Student: The target is a NIL domain-containing protein from Armatimonadota: MALERYTLTFNTLMRNQPILYNLGKKYRLIVTLEKANLSDEAGWVQVAFNGDPDEIQRAVADLNTMGVFVTPIELAPIS

The starting antibody Fv, each chain numbered sequentially: VH: QITLKESGPTLVKPTQTLTLTCTVSGFSVADYYVHWIRQPPGKALEWLGVIMRYGRKQYNAAFMSRLTITKDNSKNQVVLTMNNMDPVDTATYYCARATALDGYLSYWGQGTLVTVSS VL: DIQMTQSPSSLSASVGDRVTITCKASQDIFEFLAWYQQKPGKAPKLLIYDASSRATGVPDRFSGSGYGTDFTFTISSLQPEDIATYFCQQGLIAPLTFGQGTKLEIK

In silico complex, binder last:
Amino acid sequence: MALERYTLTFNTLMRNQPILYNLGKKYRLIVTLEKANLSDEAGWVQVAFNGDPDEIQRAVADLNTMGVFVTPIELAPIS
Amino acid sequence: QITLKESGPTLVKPTQTLTLTCTVSGFSVADYYVHWIRQPPGKALEWLGVIMRYGRKQYNAAFMSRLTITKDNSKNQVVLTMNNMDPVDTATYYCARATALDGYLSYWGQGTLVTVSS
Amino acid sequence: DIQMTQSPSSLSASVGDRVTITCKASQDIFEFLAWYQQKPGKAPKLLIYDASSRATGVPDRFSGSGYGTDFTFTISSLQPEDIATYFCQQGLIAPLTFGQGTKLEIK
Repeated sequence: MALERYTLTFNTLMRNQPILYNLGKKYRLIVTLEKANLSDEAGWVQVAFNGDPDEIQRAVADLNTMGVFVTPIELAPIS
Repeated sequence: QITLKESGPTLVKPTQTLTLTCTVSGFSVADYYVHWIRQPPGKALEWLGVIMRYGRKQYNAAFMSRLTITKDNSKNQVVLTMNNMDPVDTATYYCARATALDGYLSYWGQGTLVTVSS
Repeated sequence: DIQMTQSPSSLSASVGDRVTITCKASQDIFEFLAWYQQKPGKAPKLLIYDASSRATGVPDRFSGSGYGTDFTFTISSLQPEDIATYFCQQGLIAPLTFGQGTKLEIK
């Protein structure tokens, strides 16, 4: 099991899609929403993916194909 | 104390492959992402790519056909390989680590100048 | 790719002056902007992250502001040791991209 964090950046076409829900259904991943900032025109979310590394790779590839920008972010310190 | 240090050849001939090693201390490459960035003389910094905790990589599309980043957790090293070097690839090459903040690079190596010429 | 455009490309100021440098992103990057200082022959040093937050150990004469596409970096009272090139970087969308830099000199 791996834990990877990403900023997902959307345009307005993506806003009306249940992207995080669909990922959780399609892939064997736990998707955690950490932060979000959404507007009528654009937005970003910061998420953590927990699952098999190959599943995370497939989810990231799927997001890229949908036109979502996927930017890795450093893991938060473990308390 | 967190440190990163780039090492490798300072002169490479056109078409040759560049291999640079980033050796780190004060943290483990098993736990933190390591970025590679270069700076051509007198020009802006160019982000090359990142290797993440479990070995996943993301490359700048401009370089990804000839760029490979790997790491060796036991040696605490990250390795940059860039094929088919050209004089335009002459630059100072840096490895760097972000904090827990997104792509903001708070720890940098000293850099190594790589000159590509005949 | 997000282009980062800085202004001015160089400037000259006296010790004690207020210095302002601007950075414009080609698209909305929200607050995901950093400012770096780079002295000749040295690696960059992070000064400001998230547009306005100072990194640890950075003097409070350095500040940043802005949101969206237009950002400003300010040195409130220029010191002799502030001679350097300053540049911005966006951290929202990979590839991470940098401004071309502003070379700051003292008269």

Tutor: All structures and binding outcomes here are computed predictions, not measurements.

Student: Take methionine in place of heavy Tyr54, which touches target Ala2, and tyrosine in place of light Phe30, which lies against target Asn37, Ala42 and Trp44. With only those differences, would binding remain the same?

Tutor: No, it is predicted to increase, making this mutant the current lead. Met54 still meets Ala2, Tyr30 keeps only Trp44, and heavy Arg56 loses a hydrogen bond to target Pro53's backbone. These contacts don't explain the gain.

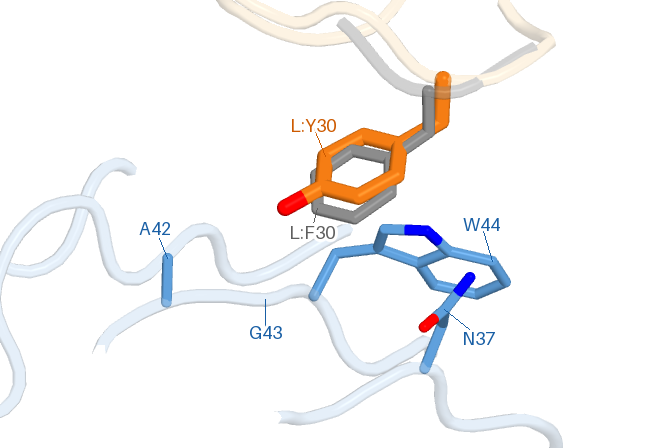
Tyrosine (orange) in place of light Phe30 (gray), with target Asn37, Ala42 and Trp44 (blue). Only one of the repeated predictions is pictured each time, with dashes for its possible hydrogen bonds; a bond that most other predictions lack is treated as absent in the text.

Student: Heavy Gln58 touches target Pro72 and hydrogen-bonds to target Val70's backbone. Does arginine in its place give the target a stronger partner?

Tutor: No, a far weaker one is predicted, with no reliable binding pose. Arginine may be too long to fit here.

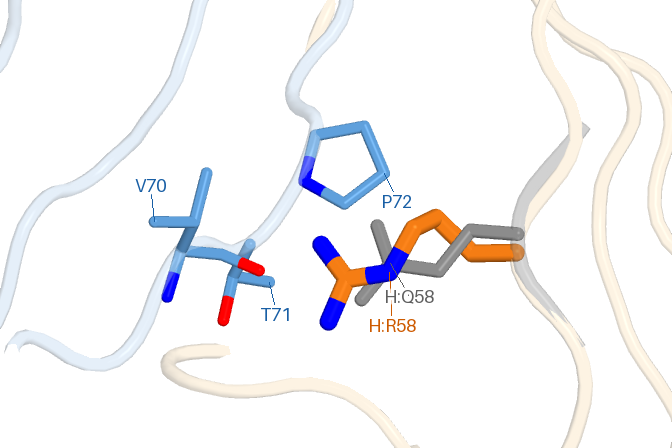
Arginine in place of heavy Gln58, overlaid on the earlier pose, with target Val70 and Pro72.

Student: Consider histidine in place of heavy Met54, against target Ala2. Does it raise, lower or preserve binding?

Tutor: It roughly preserves predicted binding, and Met54 stays. Histidine also reaches Ala2, suggesting an undemanding contact.

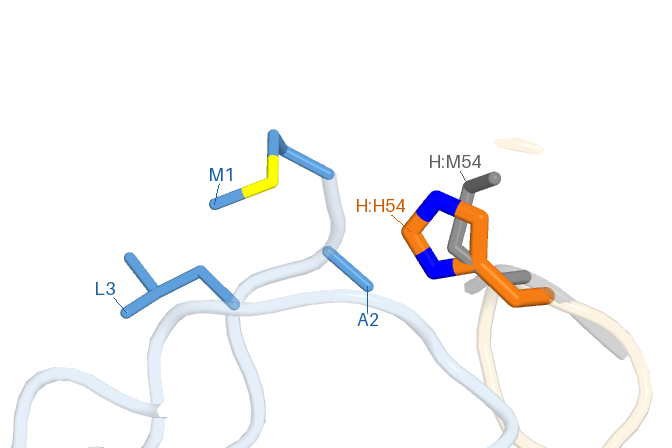
Histidine in place of heavy Met54, with target Ala2.

Student: Heavy Val50 grazes target Pro72, and heavy Asp102 hydrogen-bonds to target Gln46. Does asparagine in place of Val50, with glutamate in place of Asp102, weaken binding?

Tutor: Yes, sharply, in the prediction, and no dependable pose emerges. Burying a polar amide or lengthening the acid could be responsible.

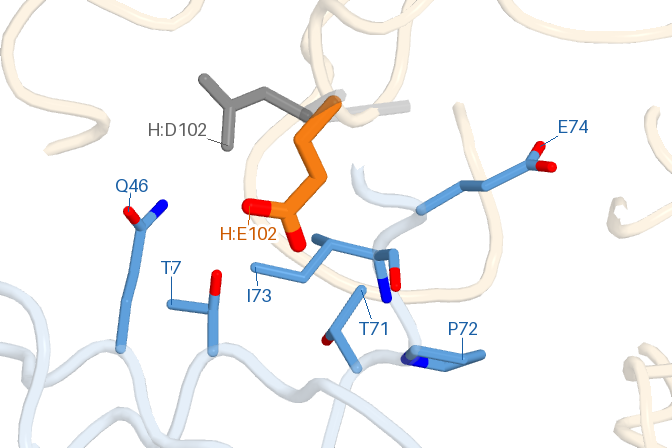
Glutamate in place of heavy Asp102, overlaid on the earlier pose, with target Gln46 and Ile73.

Student: I need a binder at least as good as the current lead. Does threonine in place of light Phe32, which rests against target Trp44, clear that bar?

Tutor: No, it is predicted to fall far short. Thr32 makes no lasting contact, and heavy Tyr32 loses target Pro77, although heavy Arg53 gains a hydrogen bond to target Leu3's backbone. Threonine is probably too small and polar to cover Trp44's ring.

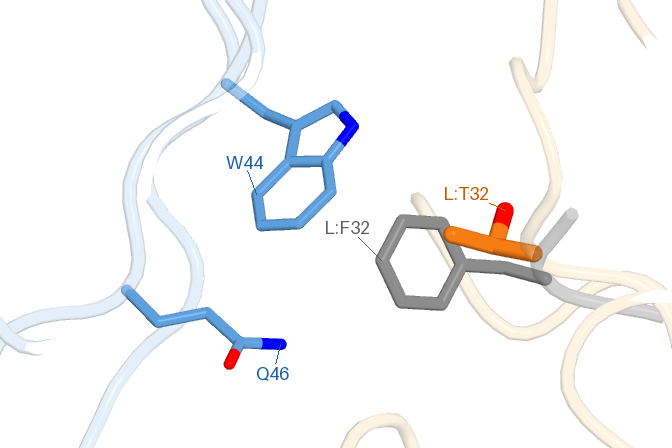
Threonine in place of light Phe32, with target Trp44 and Gln46.

Student: Would binding be better or worse with valine in place of light Phe32, on target Trp44, plus asparagine in place of heavy Leu101, on target Ala76?

Tutor: Worse, as modelled. Val32 still reaches Trp44, and light Tyr30 now hydrogen-bonds to target Gly43's backbone, but Asn101 only brushes target Arg5, Glu74 and Ala76. Either replacement may sacrifice useful nonpolar surface.

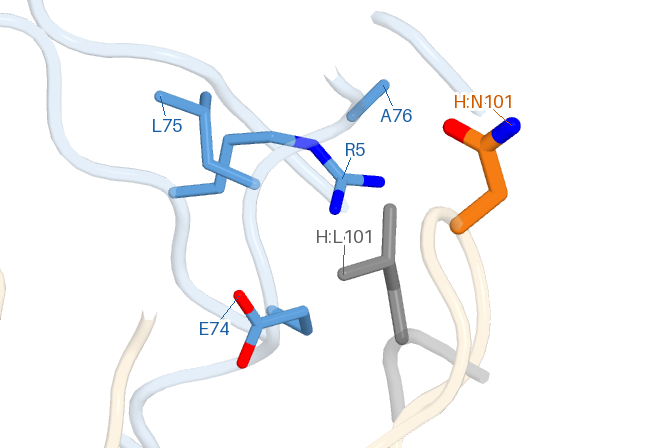
Asparagine in place of heavy Leu101, with target Arg5, Glu74 and Ala76.

Student: With tryptophan in place of both heavy Leu101, on target Ala76, and light Glu31, which skims target Trp44, would binding remain the same?

Tutor: No, it is expected to decrease greatly. The antibody's placement becomes uncertain, perhaps because one or both large rings crowd the interface.

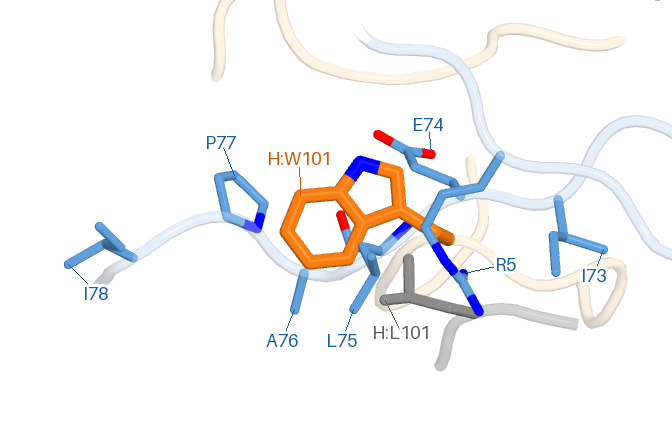
Tryptophan in place of heavy Leu101, overlaid on the earlier pose, with target Arg5 and Ala76.

Student: Heavy Tyr32 contacts target Glu74 and Pro77, while heavy Arg56 forms a salt bridge with target Glu4 and hydrogen-bonds to target Tyr6. Do tryptophan in place of Tyr32 and lysine in place of Arg56 make a stronger partner?

Tutor: No, a weaker one is predicted. Trp32 keeps both contacts, but Lys56 merely grazes target Tyr6 and Gln57. Losing arginine's salt bridge is the likelier cause, though tryptophan may contribute.

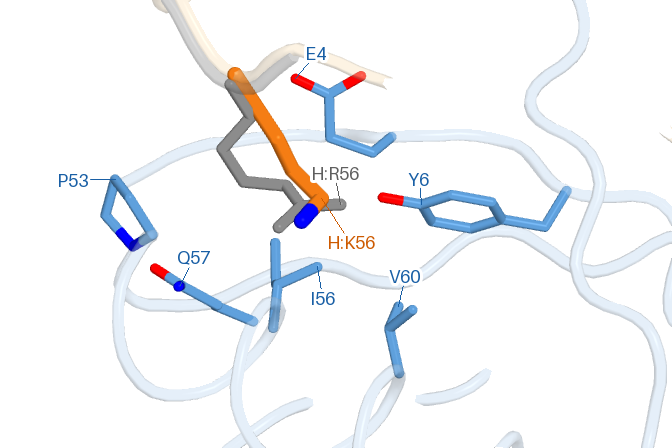
Lysine in place of heavy Arg56, with target Glu4, Tyr6 and Gln57.

Student: Consider lysine in place of heavy Arg53, which grazes target Leu75, with phenylalanine in place of light Tyr30, on target Trp44. Does that raise, lower or preserve binding?

Tutor: It lowers predicted binding. Lys53 only brushes target Glu74, Phe30 meets target Asn37 and Trp44, and heavy Met54 leaves target Ala2. Tyrosine's hydroxyl may matter, but the lysine prevents a clean comparison.

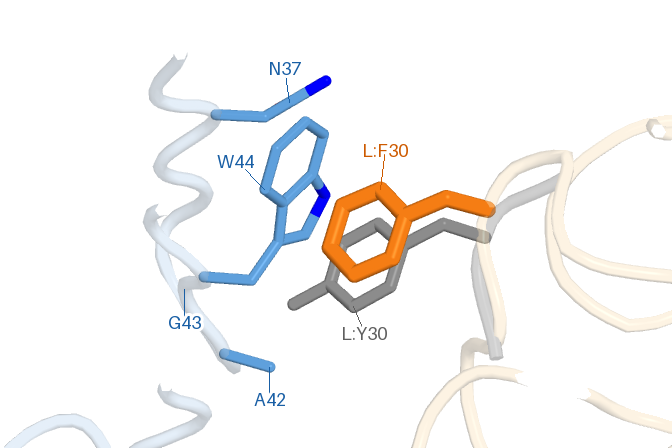
Phenylalanine in place of light Tyr30, with target Asn37 and Trp44.

Student: Light Tyr30 and Leu92 both touch target Trp44, and Leu92's backbone hydrogen-bonds to target Thr71. Does phenylalanine in place of Tyr30, with tyrosine in place of Leu92, weaken binding?

Tutor: Yes, severely, as modelled, leaving no trustworthy pose. Other designs dock with Phe30, so suspicion falls on Tyr92's bulk.

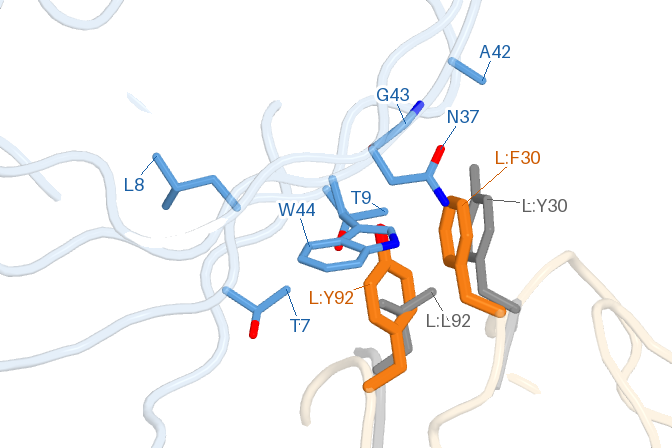
Tyrosine in place of light Leu92 and phenylalanine in place of light Tyr30, overlaid on the earlier pose, with target Thr9 and Trp44.

Student: Is phenylalanine in place of heavy Leu101, against target Ala76, at least as good as the current lead?

Tutor: Yes, predicted binding roughly matches, though Leu101 stays. Phe101 keeps Ala76, while heavy Tyr33 loses target Pro72. Either nonpolar side chain seems adequate.

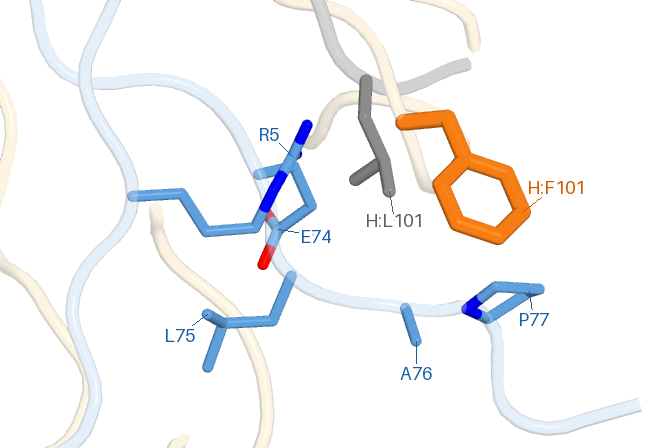
Phenylalanine in place of heavy Leu101, with target Ala76.

Student: Would binding be better or worse with lysine in place of heavy Met54, on target Ala2, and tyrosine in place of light Leu92, which contacts target Trp44 and Thr71?

Tutor: Far worse, in the prediction, with no settled pose. Both Tyr92 mutants fare badly, suggesting crowding near Trp44, although neither isolates that replacement.

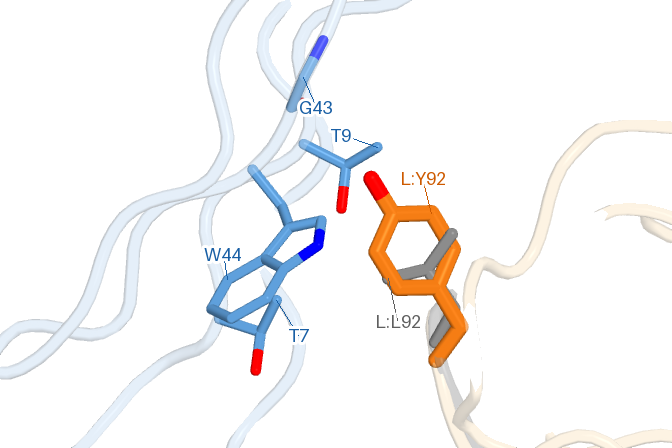
Tyrosine in place of light Leu92, overlaid on the earlier pose, with target Thr9 and Trp44.

Student: Light Ala94 touches target Thr71 and hydrogen-bonds to it through its own backbone. With leucine in its place, would binding remain the same?

Tutor: No, it is predicted to increase, and this becomes the current lead. Leu94 loses that bond but covers target Thr71 and Pro72. Heavy Met52 gains target Glu4 and heavy Arg56 regains target Pro53, while other contacts go, including heavy Gln58's bond to target Val70. The added nonpolar contact plausibly outweighs the losses.

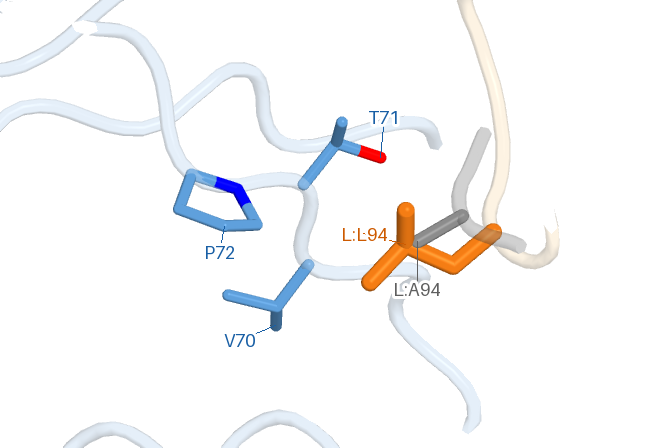
Leucine in place of light Ala94, with target Thr71 and Pro72.

Student: Heavy Asp102 now just skims target Ile73, and light Leu96 has no consistent target contact. Do threonine in place of Asp102 and tyrosine in place of Leu96 make a stronger partner?

Tutor: Yes, a stronger one is predicted, and both join the current lead. Thr102 makes no lasting contact, while Tyr96 reaches target Thr71. The ring may fill a gap, or removing an unpaired charge may help.

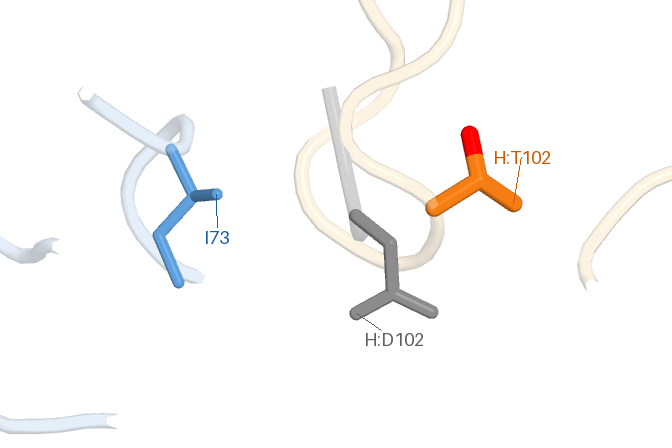
Threonine in place of heavy Asp102, with target Ile73.

Student: Consider lysine in place of heavy Thr99, which brushes target Glu74, and glutamine in place of light Leu94, on target Thr71 and Pro72. Is binding raised, lowered or preserved?

Tutor: Greatly lowered, as computed. Gln94 keeps both contacts, Lys99 finds no stable partner, and heavy Met52 loses target Glu4 and Tyr6. Burying the amide or the new charge could be costly.

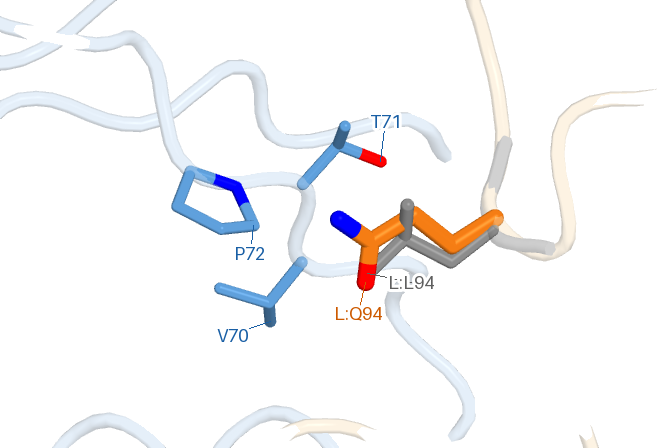
Glutamine in place of light Leu94, with target Thr71 and Pro72.

Student: Does threonine in place of heavy Ala100, which lies against target Ala76 and Pro77, weaken binding?

Tutor: No, predicted binding looks about the same, and Ala100 stays. Threonine keeps both contacts, suggesting room for a slightly larger residue.

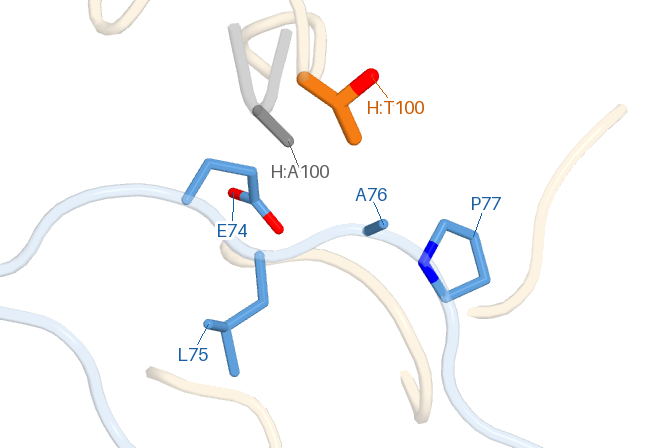
Threonine in place of heavy Ala100, with target Ala76 and Pro77.

Student: Take tryptophan in place of light Phe32, on target Trp44, and glutamate in place of light Ile93, on target Thr9 and Phe69. Does this mutant at least match the current lead?

Tutor: No, it is predicted to fall far short. Both positions keep their contacts and Trp32 adds target Gln46, so contacts alone don't explain it. A charge against nonpolar Phe69 is a plausible cause, as is the larger ring.

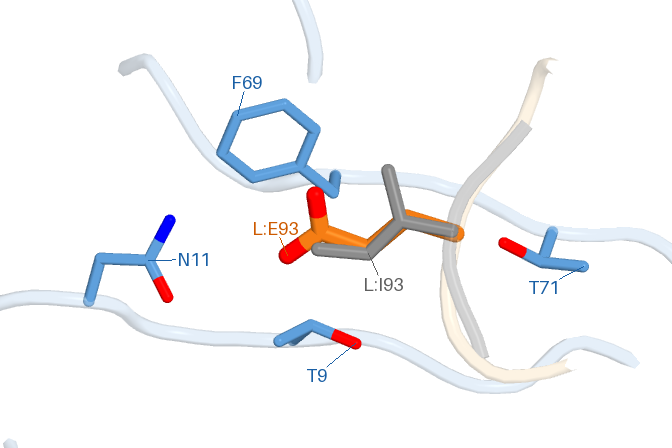
Glutamate in place of light Ile93, with target Thr9 and Phe69.

Student: Which design is best overall?

Tutor: The one carrying heavy Met54 and Thr102 with light Tyr30, Leu94 and Tyr96. It has a confidently modelled interface and is predicted to bind far better than the start: VH: QITLKESGPTLVKPTQTLTLTCTVSGFSVADYYVHWIRQPPGKALEWLGVIMRMGRKQYNAAFMSRLTITKDNSKNQVVLTMNNMDPVDTATYYCARATALTGYLSYWGQGTLVTVSS VL: DIQMTQSPSSLSASVGDRVTITCKASQDIYEFLAWYQQKPGKAPKLLIYDASSRATGVPDRFSGSGYGTDFTFTISSLQPEDIATYFCQQGLILPYTFGQGTKLEIK

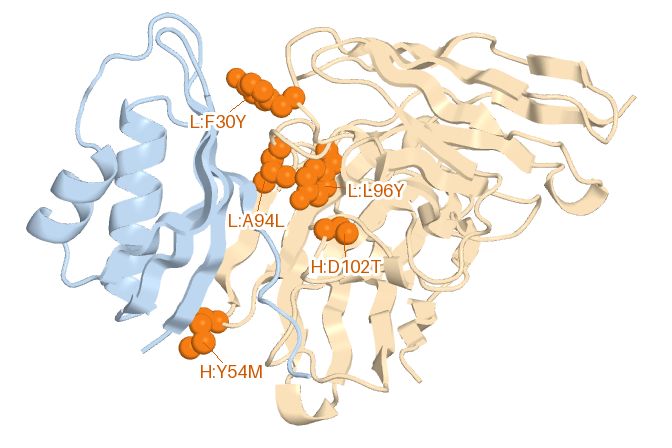
The final complex, with the target pale blue, the binder pale orange and the replaced side chains as orange spheres.

Student: What does this target want from a binder?

Tutor: The predictions favor aromatic light Tyr30 and Phe32 against target Trp44, nonpolar light Leu92 and Ile93 around target Thr9 and Phe69, and light Leu94 and Tyr96 over the target's Thr71–Pro72 stretch. On the heavy chain, they favor Arg56 paired with target Glu4, Gln58 beside target Pro72, and leucine or phenylalanine at 101. Heavy 54 and 100 tolerate some variation.

They disfavor arginine at heavy 58 and threonine at light 32. Less certainly, since these come in pairs, they argue against lysine at heavy 56, asparagine or tryptophan at heavy 101, tyrosine at light 92, and charged or polar side chains at light 93 and 94.